Q: The target is a 2Fe-2S cluster-containing protein from Gammaproteobacteria, or possibly one domain of it.

Its sequence is: MKIHLIQRQITLDFDNQTSLLNFLEQHQIHHEYQCRSGYCGSCRVKIKKGKVSYADAPLAFIQPDEILLCCCRVESDLEIEL

The starting binder is an antibody Fv: VH: EVQLVQSGAEVKKPGESLKISCKGSGYTPKYYYYGWVRQMPGKGLEWMGIIDMDRDLTRYSPSFQGQVTISADKSITTAYLQWSSLKASDTAMYYCARLEFTDDTENIYWGQGTLVTVSS VL: DIVMTQTPLSSPVTLGQPASISCRSSQSLVNFQGDLMLSWLQQRPGQPPRLLIYKASNLDSGVPDRFSGSGAGTDFTLKISRVEAEDVGVYYCMQFHQSPLTFGGGTKVEIK

Modelled complex:
């Protein structure tokens, strides 16, 4: 699946073999985190387009246009405001 | 050190309003929650709800939805619990808690409690 | 809602003897990372609750090592290896896996 980082104007191929947070770090894109488990909400980002799922409904508060990089599973191509 | 200080005990009559507070001091991580817990006399603990201090968003436990208001003032690290019209059945001890989740740990800090007595 | 059931309701224990408290959840508390999202709290008489154990088995800072926690999925146990007078109080399990957060009904530990 294609992950488009809007502000950086790059597109990466992602396969859900690791968290999106870890994947971005492997590409030298560092986002803040506190818990990495969906509880604290620090890994929250906005998206313009795409869908994700969560194995467990996160405790953190998220709006319809937000995802948690640390615990989401990518279900379509994404456009992320990063 | 982290400390949560709650407002003092209250003696009220049915139908009166009330707002109690919980002020935090000491180190906090960037993201944390306050929650309120009720303990009726001689009974166990019940979560009433939690508030995301950064986003000012609240989740209530179902039995408390519409019964109380949880709010916050992030600028002074304070959470509030509020009733518009108290009932005798609101007589209880009320604890605030601060919930912090990090990579390594979960931290729960507790206030000293606020005793609310509602009687005619 | 995840229902938390504690047994026994009361645990009278001879000073210096072990105590064991059970907590069962209506659903698994294992999160996607394999962590058990269960905490144990102690409430001494007249005091606010105090965190003892998080993620089923990790002692909070300053908690004596006579306290231990274990569990799997839906079944969790708090043990006190040698009960001391200061351990008198009510013990609660609490889950952080799913909103709303919920407590067990409590277990009173007392010296007989």
């Amino acid at each position: 699946m294609k992950i488009h980082l809007i502000q950086r104007q790059i597109t990466l191929d992602f396969d859900n073999q690791t968290s999106l947070l870890n994947f971005l770090e492997q590409h030298q894109i560092h986002h803040e985190y506190q818990c990495r488990s969906g509880y604290c909400g620090s890994c929250r980002v906005k998206i313009k387009k795409g869908k994700v799922s969560y194995a467990d409904a996160p405790l953190a508060f998220i709006q319809p246009d937000e995802i948690l990089l640390c615990c989401c599973r990518v279900e379509s191509d994404l456009e992320i405001e990063l | 050190e982290v400390q949560l200080v709650q407002s003092g005990a209250e003696v009220k009559k049915p139908g009166e309003s009330l707002k109690i507070s919980c002020k935090g001091s000491g180190y906090t991580p960037k993201y944390y929650y306050y929650g309120w817990v009720r303990q009726m006399p001689g009974k166990g603990l019940e979560w009433m709800g939690i508030i995301d201090m950064d986003r000012d968003l609240t989740r209530y436990s179902p039995s408390f939805q519409g019964q109380v208001t949880i709010s916050a003032d992030k600028s002074i690290t304070t959470a509030y619990l509020q009733w518009s019209s108290l009932k005798a059945s609101d007589t209880a001890m009320y604890y605030c808690a601060r919930l912090e989740f990090t990579d390594d740990t979960e931290n729960i800090y507790w206030g000293q409690g606020t005793l609310v007595t509602v009687s005619s | 809602d995840i229902v938390m059931t504690q047994t026994p309701l009361s645990s009278p224990v001879t000073l210096g003897q072990p105590a064991s408290i059970s907590c069962r959840s209506s659903q698994s508390l294992v999160n996607f990372q394999g962590d058990l999202m269960l905490s144990w709290l102690q409430q001494r008489p007249g005091q606010p609750p105090r965190l003892l154990i998080y993620k089923a088995s990790n002692l909070d800072s300053g908690v004596p090592d006579r306290f231990s926690g274990s569990g799997a999925g839906t079944d969790f146990t708090l043990k006190i290896s040698r009960v001391e007078a200061e351990d008198v109080g009510v013990y609660y399990c609490m889950q952080f896996h799913q909103s709303p957060l919920t407590f067990g009904g409590g277990t009173k530990v007392e010296i007989k």

Where is the site?

A: It lies mostly on target loops, spanning Glu32 to Ser42, Ala55 to Gln63, Cys70 and Cys71, with Arg44 and Glu66 on strands. Every structure and outcome here is a prediction, with no measurement behind it. Binder residues are marked VH or VL, unmarked ones are the target's, and numbering is sequential along each chain.

Q: The first trial puts aspartate in place of VH Leu57, serine in place of VH Asp103 and serine in place of VL Phe32. How is the bound state affected?

A: It is predicted to be destabilised, so the starting design remains the baseline. VH Ser103 keeps a backbone hydrogen bond with Gln34 but loses the salt bridge to Arg36. VL Ser32 gives up the ring's packing against Ser37 and Cys71, while VH Asp57 still touches Phe61. Either loss could contribute.

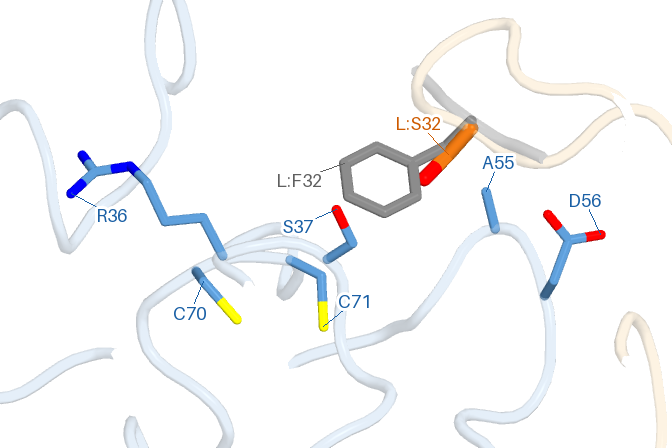
Serine (orange) in place of VL Phe32 (gray), with target Ser37, Asp56 and Cys71 (blue). These views use one predicted model apiece and draw its polar contacts as dashes; the description keeps to bonds found in a majority of the models.

Q: Is arginine in place of both VL Gln33 and VL Met37 harmful or helpful?

A: Helpful, as modelled, and both changes enter the baseline. VL Arg33 trades a hydrogen bond to Ser37 for packing against Arg36. VL Arg37 lies against Tyr39 as methionine does and adds a hydrogen bond to it, suggesting that a long side chain with a polar tip suits this spot.

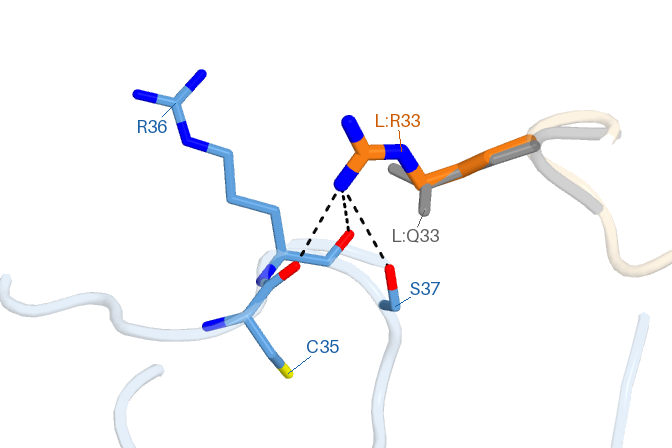
Arginine in place of VL Gln33, with target Cys35, Arg36 and Ser37.

Q: Is affinity likely to rise or fall with phenylalanine in place of VH Tyr33, tyrosine in place of VL Phe32 and threonine in place of VL Arg37?

A: Likely to fall sharply. Lacking a hydroxyl, VH Phe33 loses the hydrogen bond to the Tyr39 backbone, and the short VL Thr37 hardly reaches Tyr39. VL Tyr32 gains hydrogen bonds to the Arg36 and Cys70 backbones, apparently too little compensation.

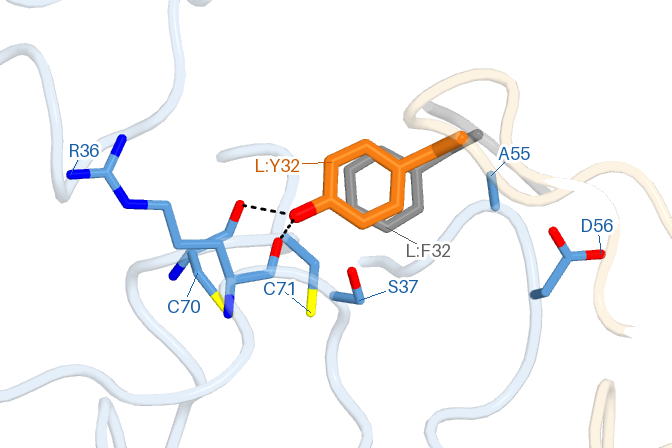
Tyrosine in place of VL Phe32, with target Arg36, Ser37, Cys70 and Cys71.

Q: Does complementarity improve with valine in place of both VH Tyr33 and VH Leu57, plus phenylalanine in place of VH Thr58?

A: No, predicted binding worsens. VH Val33 loses the tyrosine's contacts with Tyr39 and Phe61, which may be the main cost. VH Val57 still meets Phe61, and VH position 58 only grazes it with either side chain.

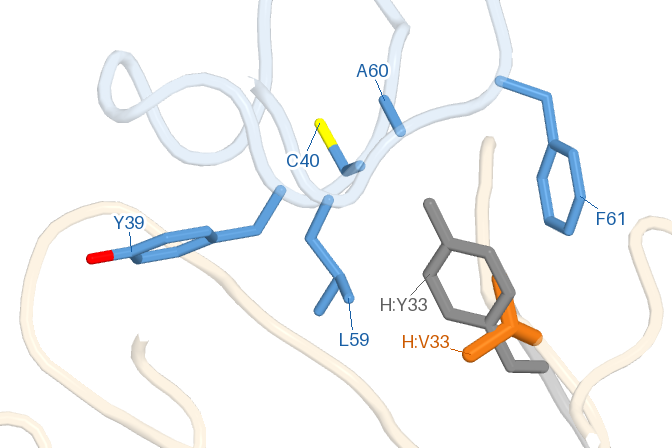
Valine in place of VH Tyr33, with target Tyr39 and Phe61.

Q: What happens to the bound state with asparagine in place of VH Tyr31 and glutamine in place of VL Arg33?

A: It is computed to be less stable. VH Asn31 gains a hydrogen bond to Ser42 but loses the tyrosine's bond to Glu32 and its packing against Glu32 and Gln34. VL Gln33 recovers its Ser37 hydrogen bond while giving up packing against Arg36.

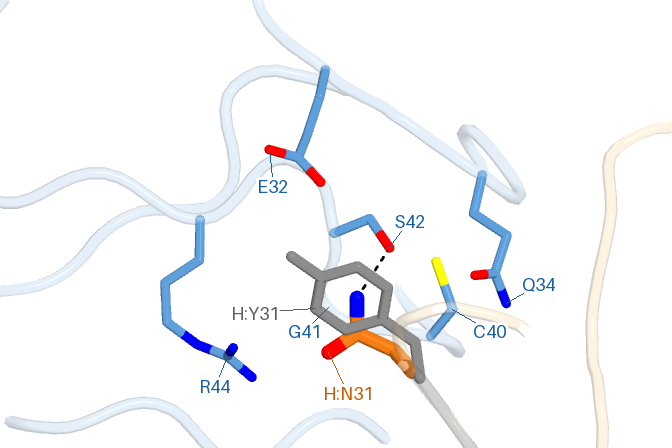
Asparagine in place of VH Tyr31, with target Glu32, Gln34 and Ser42.

Q: Do aspartate in place of VH Thr58 and glutamine in place of VH Phe101 help or harm the complex?

A: They are predicted to harm it greatly. The variant cannot be placed reliably on the target, so its contacts are unknown. In the baseline, VH Phe101 rests against Tyr39 and Leu59, while VH Thr58 is peripheral. Losing that hydrophobic ring is a plausible cause, though the new charge may also matter.

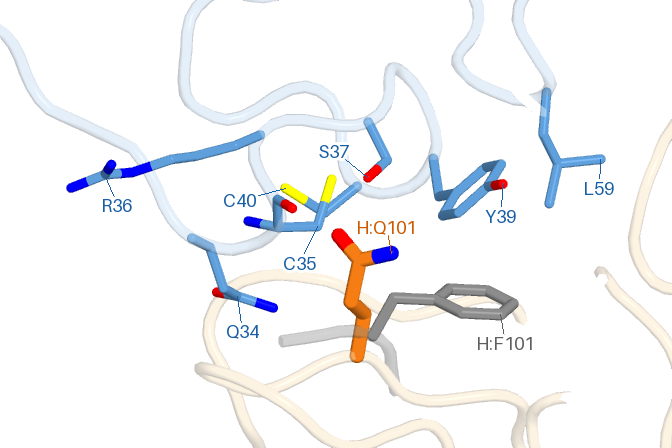
Glutamine in place of VH Phe101, laid onto the baseline's pose, with target Tyr39 and Leu59.

Q: Would phenylalanine in place of VH Tyr33 and tyrosine in place of VH Arg59 gain or lose affinity?

A: A large loss is expected. VH Tyr59 preserves the arginine's hydrogen bond to the Leu59 backbone and its contact with Phe61. VH Phe33, however, now meets only Leu59, losing Tyr39 and Phe61. This again suggests that the missing hydroxyl matters, without isolating it.

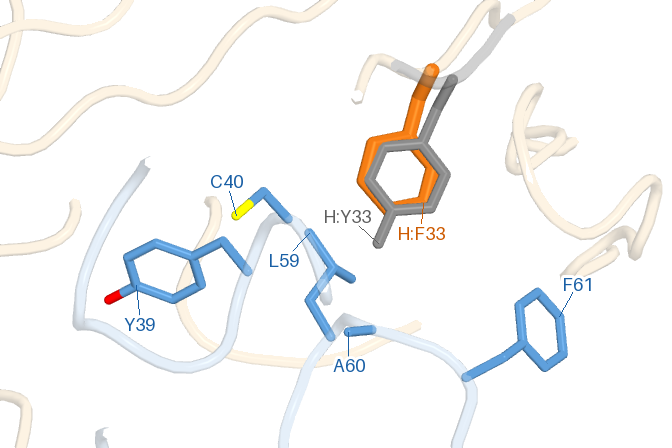
Phenylalanine in place of VH Tyr33, with target Tyr39, Leu59 and Phe61.

Q: Is the fit improved by tyrosine in place of VH Asp54, lysine in place of VH Arg55 and serine in place of VH Thr58?

A: Yes, predicted binding improves, and all three changes join the baseline. Like the arginine, VH Lys55 forms a salt bridge with Glu66 while sitting near the positive Arg44, but it adds packing and a hydrogen bond to Gln63. VH Tyr54 only brushes Arg44, as VH Ser58 does Phe61. Elsewhere, VL Leu101 gains contact with Leu59. No single change can take the credit.

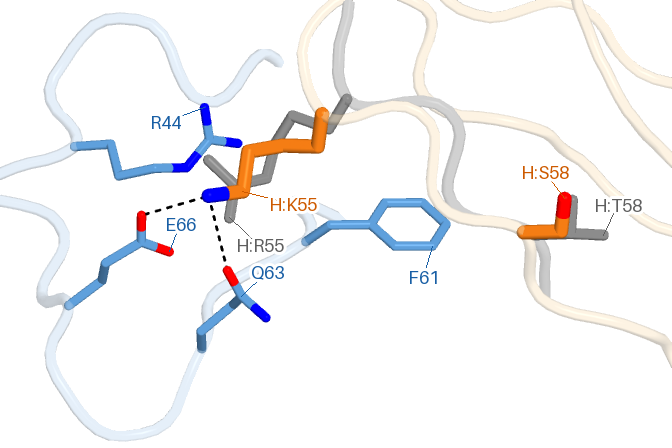
Lysine in place of VH Arg55 and serine in place of VH Thr58, with target Arg44, Phe61, Gln63 and Glu66.

Q: How would you characterise the impact of serine in place of VH Pro29 and glutamate in place of VH Asp52?

A: The modelled bound state is about as stable as before, so the baseline stays. VH Ser29 adds a hydrogen bond to Gln34, and VH Glu52 keeps the Arg44 salt bridge while bonding to the Phe61 backbone. Losses may offset these gains, including the salt bridge from VH Lys30 to Glu32 and some packing around Phe61.

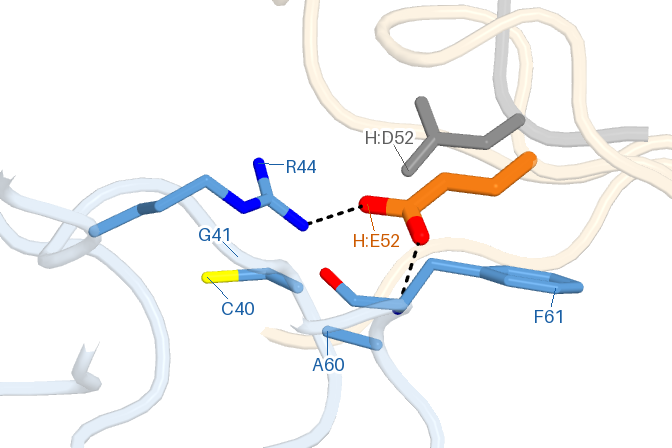
Glutamate in place of VH Asp52, with target Arg44, Ala60 and Phe61.

Q: Are leucine in place of VH Phe101 and methionine in place of VL Arg33 helpful or harmful?

A: Very harmful, by prediction. VH Leu101 still touches Tyr39 but no longer spans to Leu59. VL Met33 scarcely meets Ser37, whereas arginine lies along both Arg36 and Ser37. Hydrophobic character seems insufficient without the right shape.

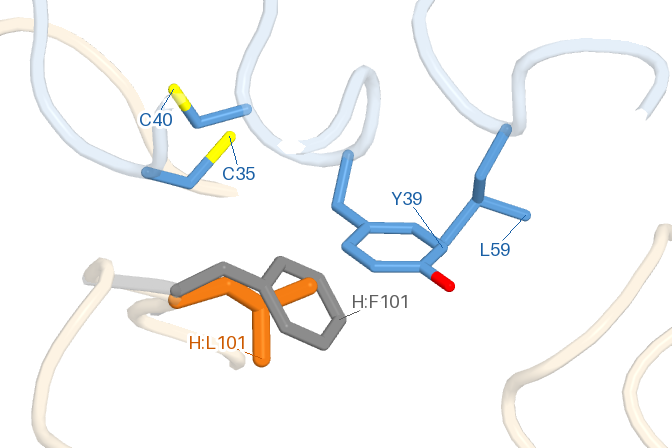
Leucine in place of VH Phe101, with target Tyr39 and Leu59.

Q: Assess the affinity with threonine in place of VH Tyr31 and valine in place of VH Leu57.

A: It is likely to drop. VH Thr31 makes hydrogen bonds to Gln34, Ser42 and the Cys40 backbone but loses Glu32, while VH Val57 retains contact with Phe61. More hydrogen bonds need not help, since polar groups must shed water to form them.

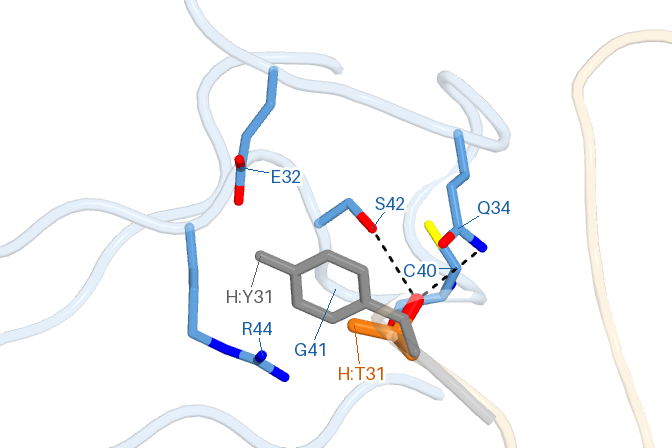
Threonine in place of VH Tyr31, with target Glu32, Gln34, Cys40 and Ser42.

Q: Does the interface fit better with glutamate in place of VH Asp52, arginine in place of VH Lys55 and methionine in place of VL Arg37?

A: No, computed binding is far worse. The salt bridges to Arg44 and Glu66 survive, but VH Glu52 loses Phe61, VH Arg55 loses Gln63, and VL Met37 lacks the hydrogen bond to Tyr39. The glutamate's presence in an earlier neutral trial tentatively points to the other two changes.

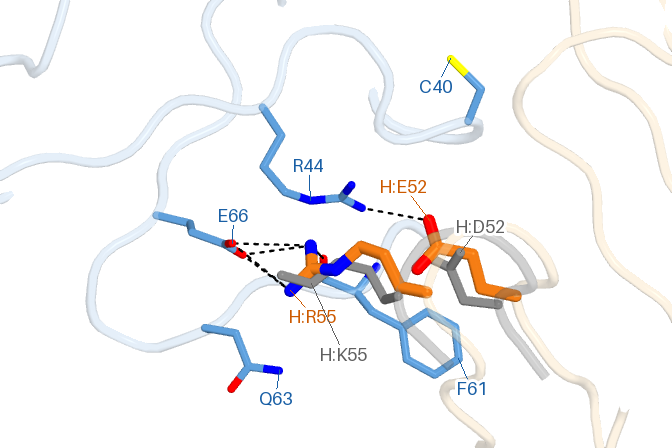
Arginine in place of VH Lys55 and glutamate in place of VH Asp52, with target Arg44, Phe61, Gln63 and Glu66.

Q: How does the bound state respond to arginine in place of VH Tyr31 and leucine in place of VH Tyr54?

A: It is predicted to be destabilised. VH Arg31 loses the Glu32 contact and brings positive charge near Arg44, which probably repels it. VH Leu54 makes no lasting contact, and the salt bridge from VH Asp52 to Arg44 disappears.

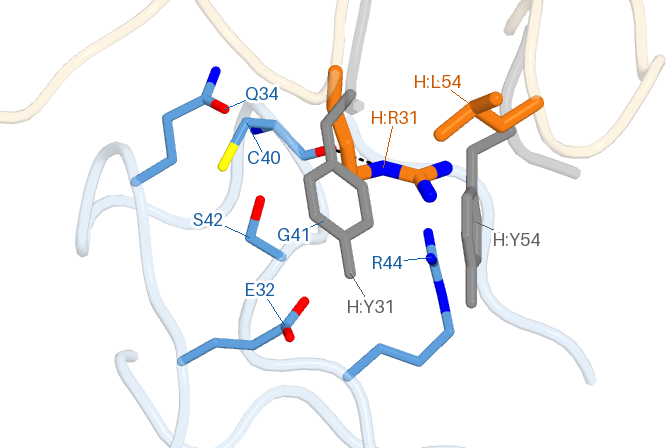
Arginine in place of VH Tyr31 and leucine in place of VH Tyr54, with target Glu32, Ser42 and Arg44.

Q: Is the complex helped or harmed by serine in place of VH Tyr33, leucine in place of VL Phe32 and aspartate in place of VL Leu101?

A: Badly harmed, as modelled. VH Ser33 holds neither Tyr39 nor Phe61. VL Leu32 touches Ala55 instead of Ser37 and Cys71, and the charged VL Asp101 all but leaves the nonpolar Leu59. Thinner packing in three places probably adds up.

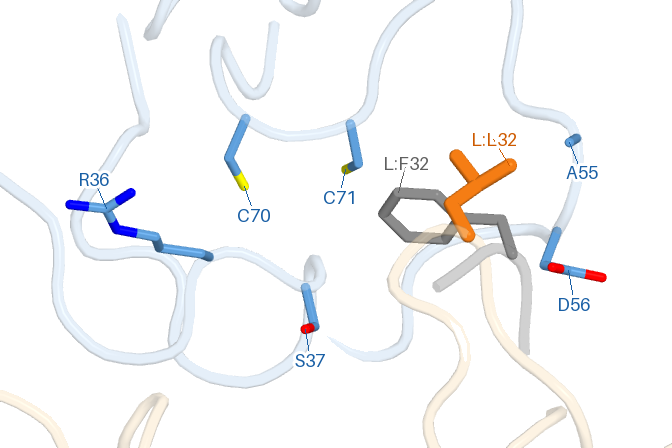
Leucine in place of VL Phe32, with target Ser37, Ala55 and Cys71.

Q: Is affinity gained or lost with asparagine in place of VL Arg33 and leucine in place of VL Arg37?

A: A loss is expected. VL Asn33 bonds to Ser37 but gives up the packing along Arg36 and Ser37. VL Leu37 touches Tyr39 without a hydrogen bond. Arginine offers both length and polarity, and neither replacement matches that combination.

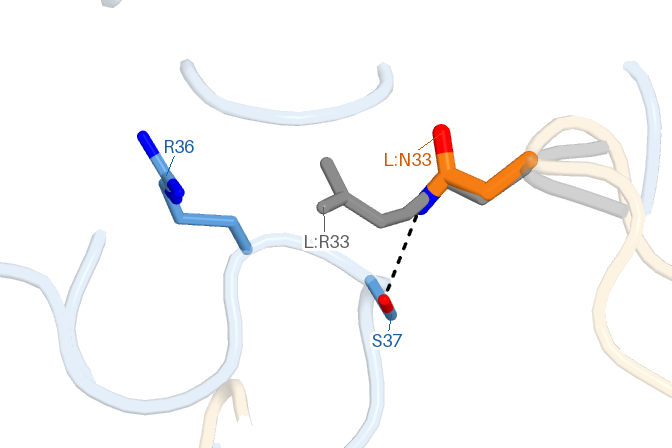
Asparagine in place of VL Arg33, with target Arg36 and Ser37.

Q: Does complementarity improve with arginine in place of VH Lys55, aspartate in place of VL Asn31 and methionine in place of VL Arg37?

A: No, predicted binding worsens greatly. VH Arg55 exchanges its Gln63 contacts for a bond to the Phe61 backbone, and VL Met37 again lacks the Tyr39 hydrogen bond. VL Asp31 keeps its own bond to Tyr39, though its charge may be costly to bury.

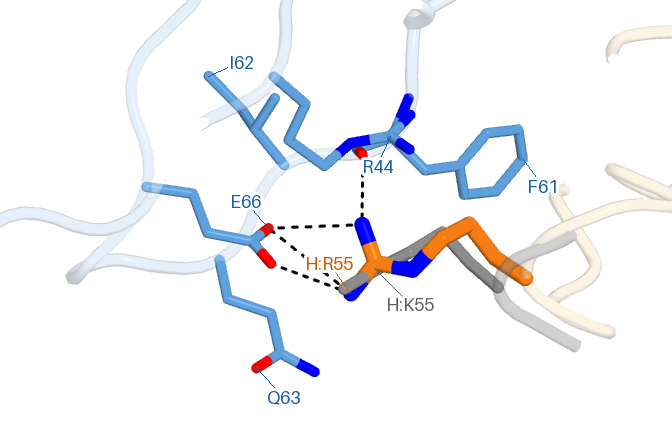
Arginine in place of VH Lys55, with target Arg44, Phe61, Gln63 and Glu66.

Q: Which design comes out best overall?

A: The one with arginine in place of VL Gln33 and VL Met37, tyrosine in place of VH Asp54, lysine in place of VH Arg55 and serine in place of VH Thr58. It is predicted to bind far better than the start, with moderate confidence in the modelled interface.

Its sequence is: VH: EVQLVQSGAEVKKPGESLKISCKGSGYTPKYYYYGWVRQMPGKGLEWMGIIDMYKDLSRYSPSFQGQVTISADKSITTAYLQWSSLKASDTAMYYCARLEFTDDTENIYWGQGTLVTVSS VL: DIVMTQTPLSSPVTLGQPASISCRSSQSLVNFRGDLRLSWLQQRPGQPPRLLIYKASNLDSGVPDRFSGSGAGTDFTLKISRVEAEDVGVYYCMQFHQSPLTFGGGTKVEIK

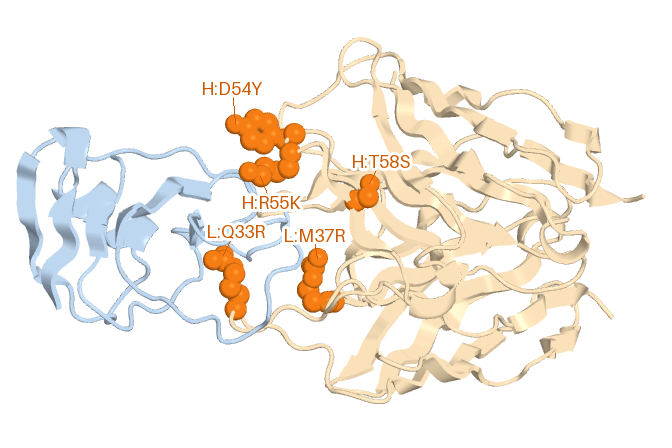
The final complex, with the target pale blue, the binder pale orange and side chains that differ from the start as orange spheres.

Q: What does this target want from a binder?

A: The changes come in groups, so each preference is an inference. The predictions favor surrounding Tyr39 with both packing and hydrogen bonds, from VH Tyr33, VL Arg37 and VL Asn31, with the ring of VH Phe101 spanning to Leu59. They also favor VH Tyr31 reaching Glu32, VL Phe32 against Ser37 and Cys71, and the long VL Arg33 beside Arg36.

Nonpolar VH Ile50 and VH Leu57 cover Phe61, and VL Leu101 meets Leu59. The favored design pairs VH Asp103 with Arg36, VH Asp52 with Arg44 and VH Lys55 with Glu66, the lysine also bonding to Gln63.

The predictions argue against shrinking the interface aromatics, removing the hydroxyl of VH Tyr33, putting short or nonpolar side chains at VL position 37, and adding positive charge at VH position 31, near Arg44.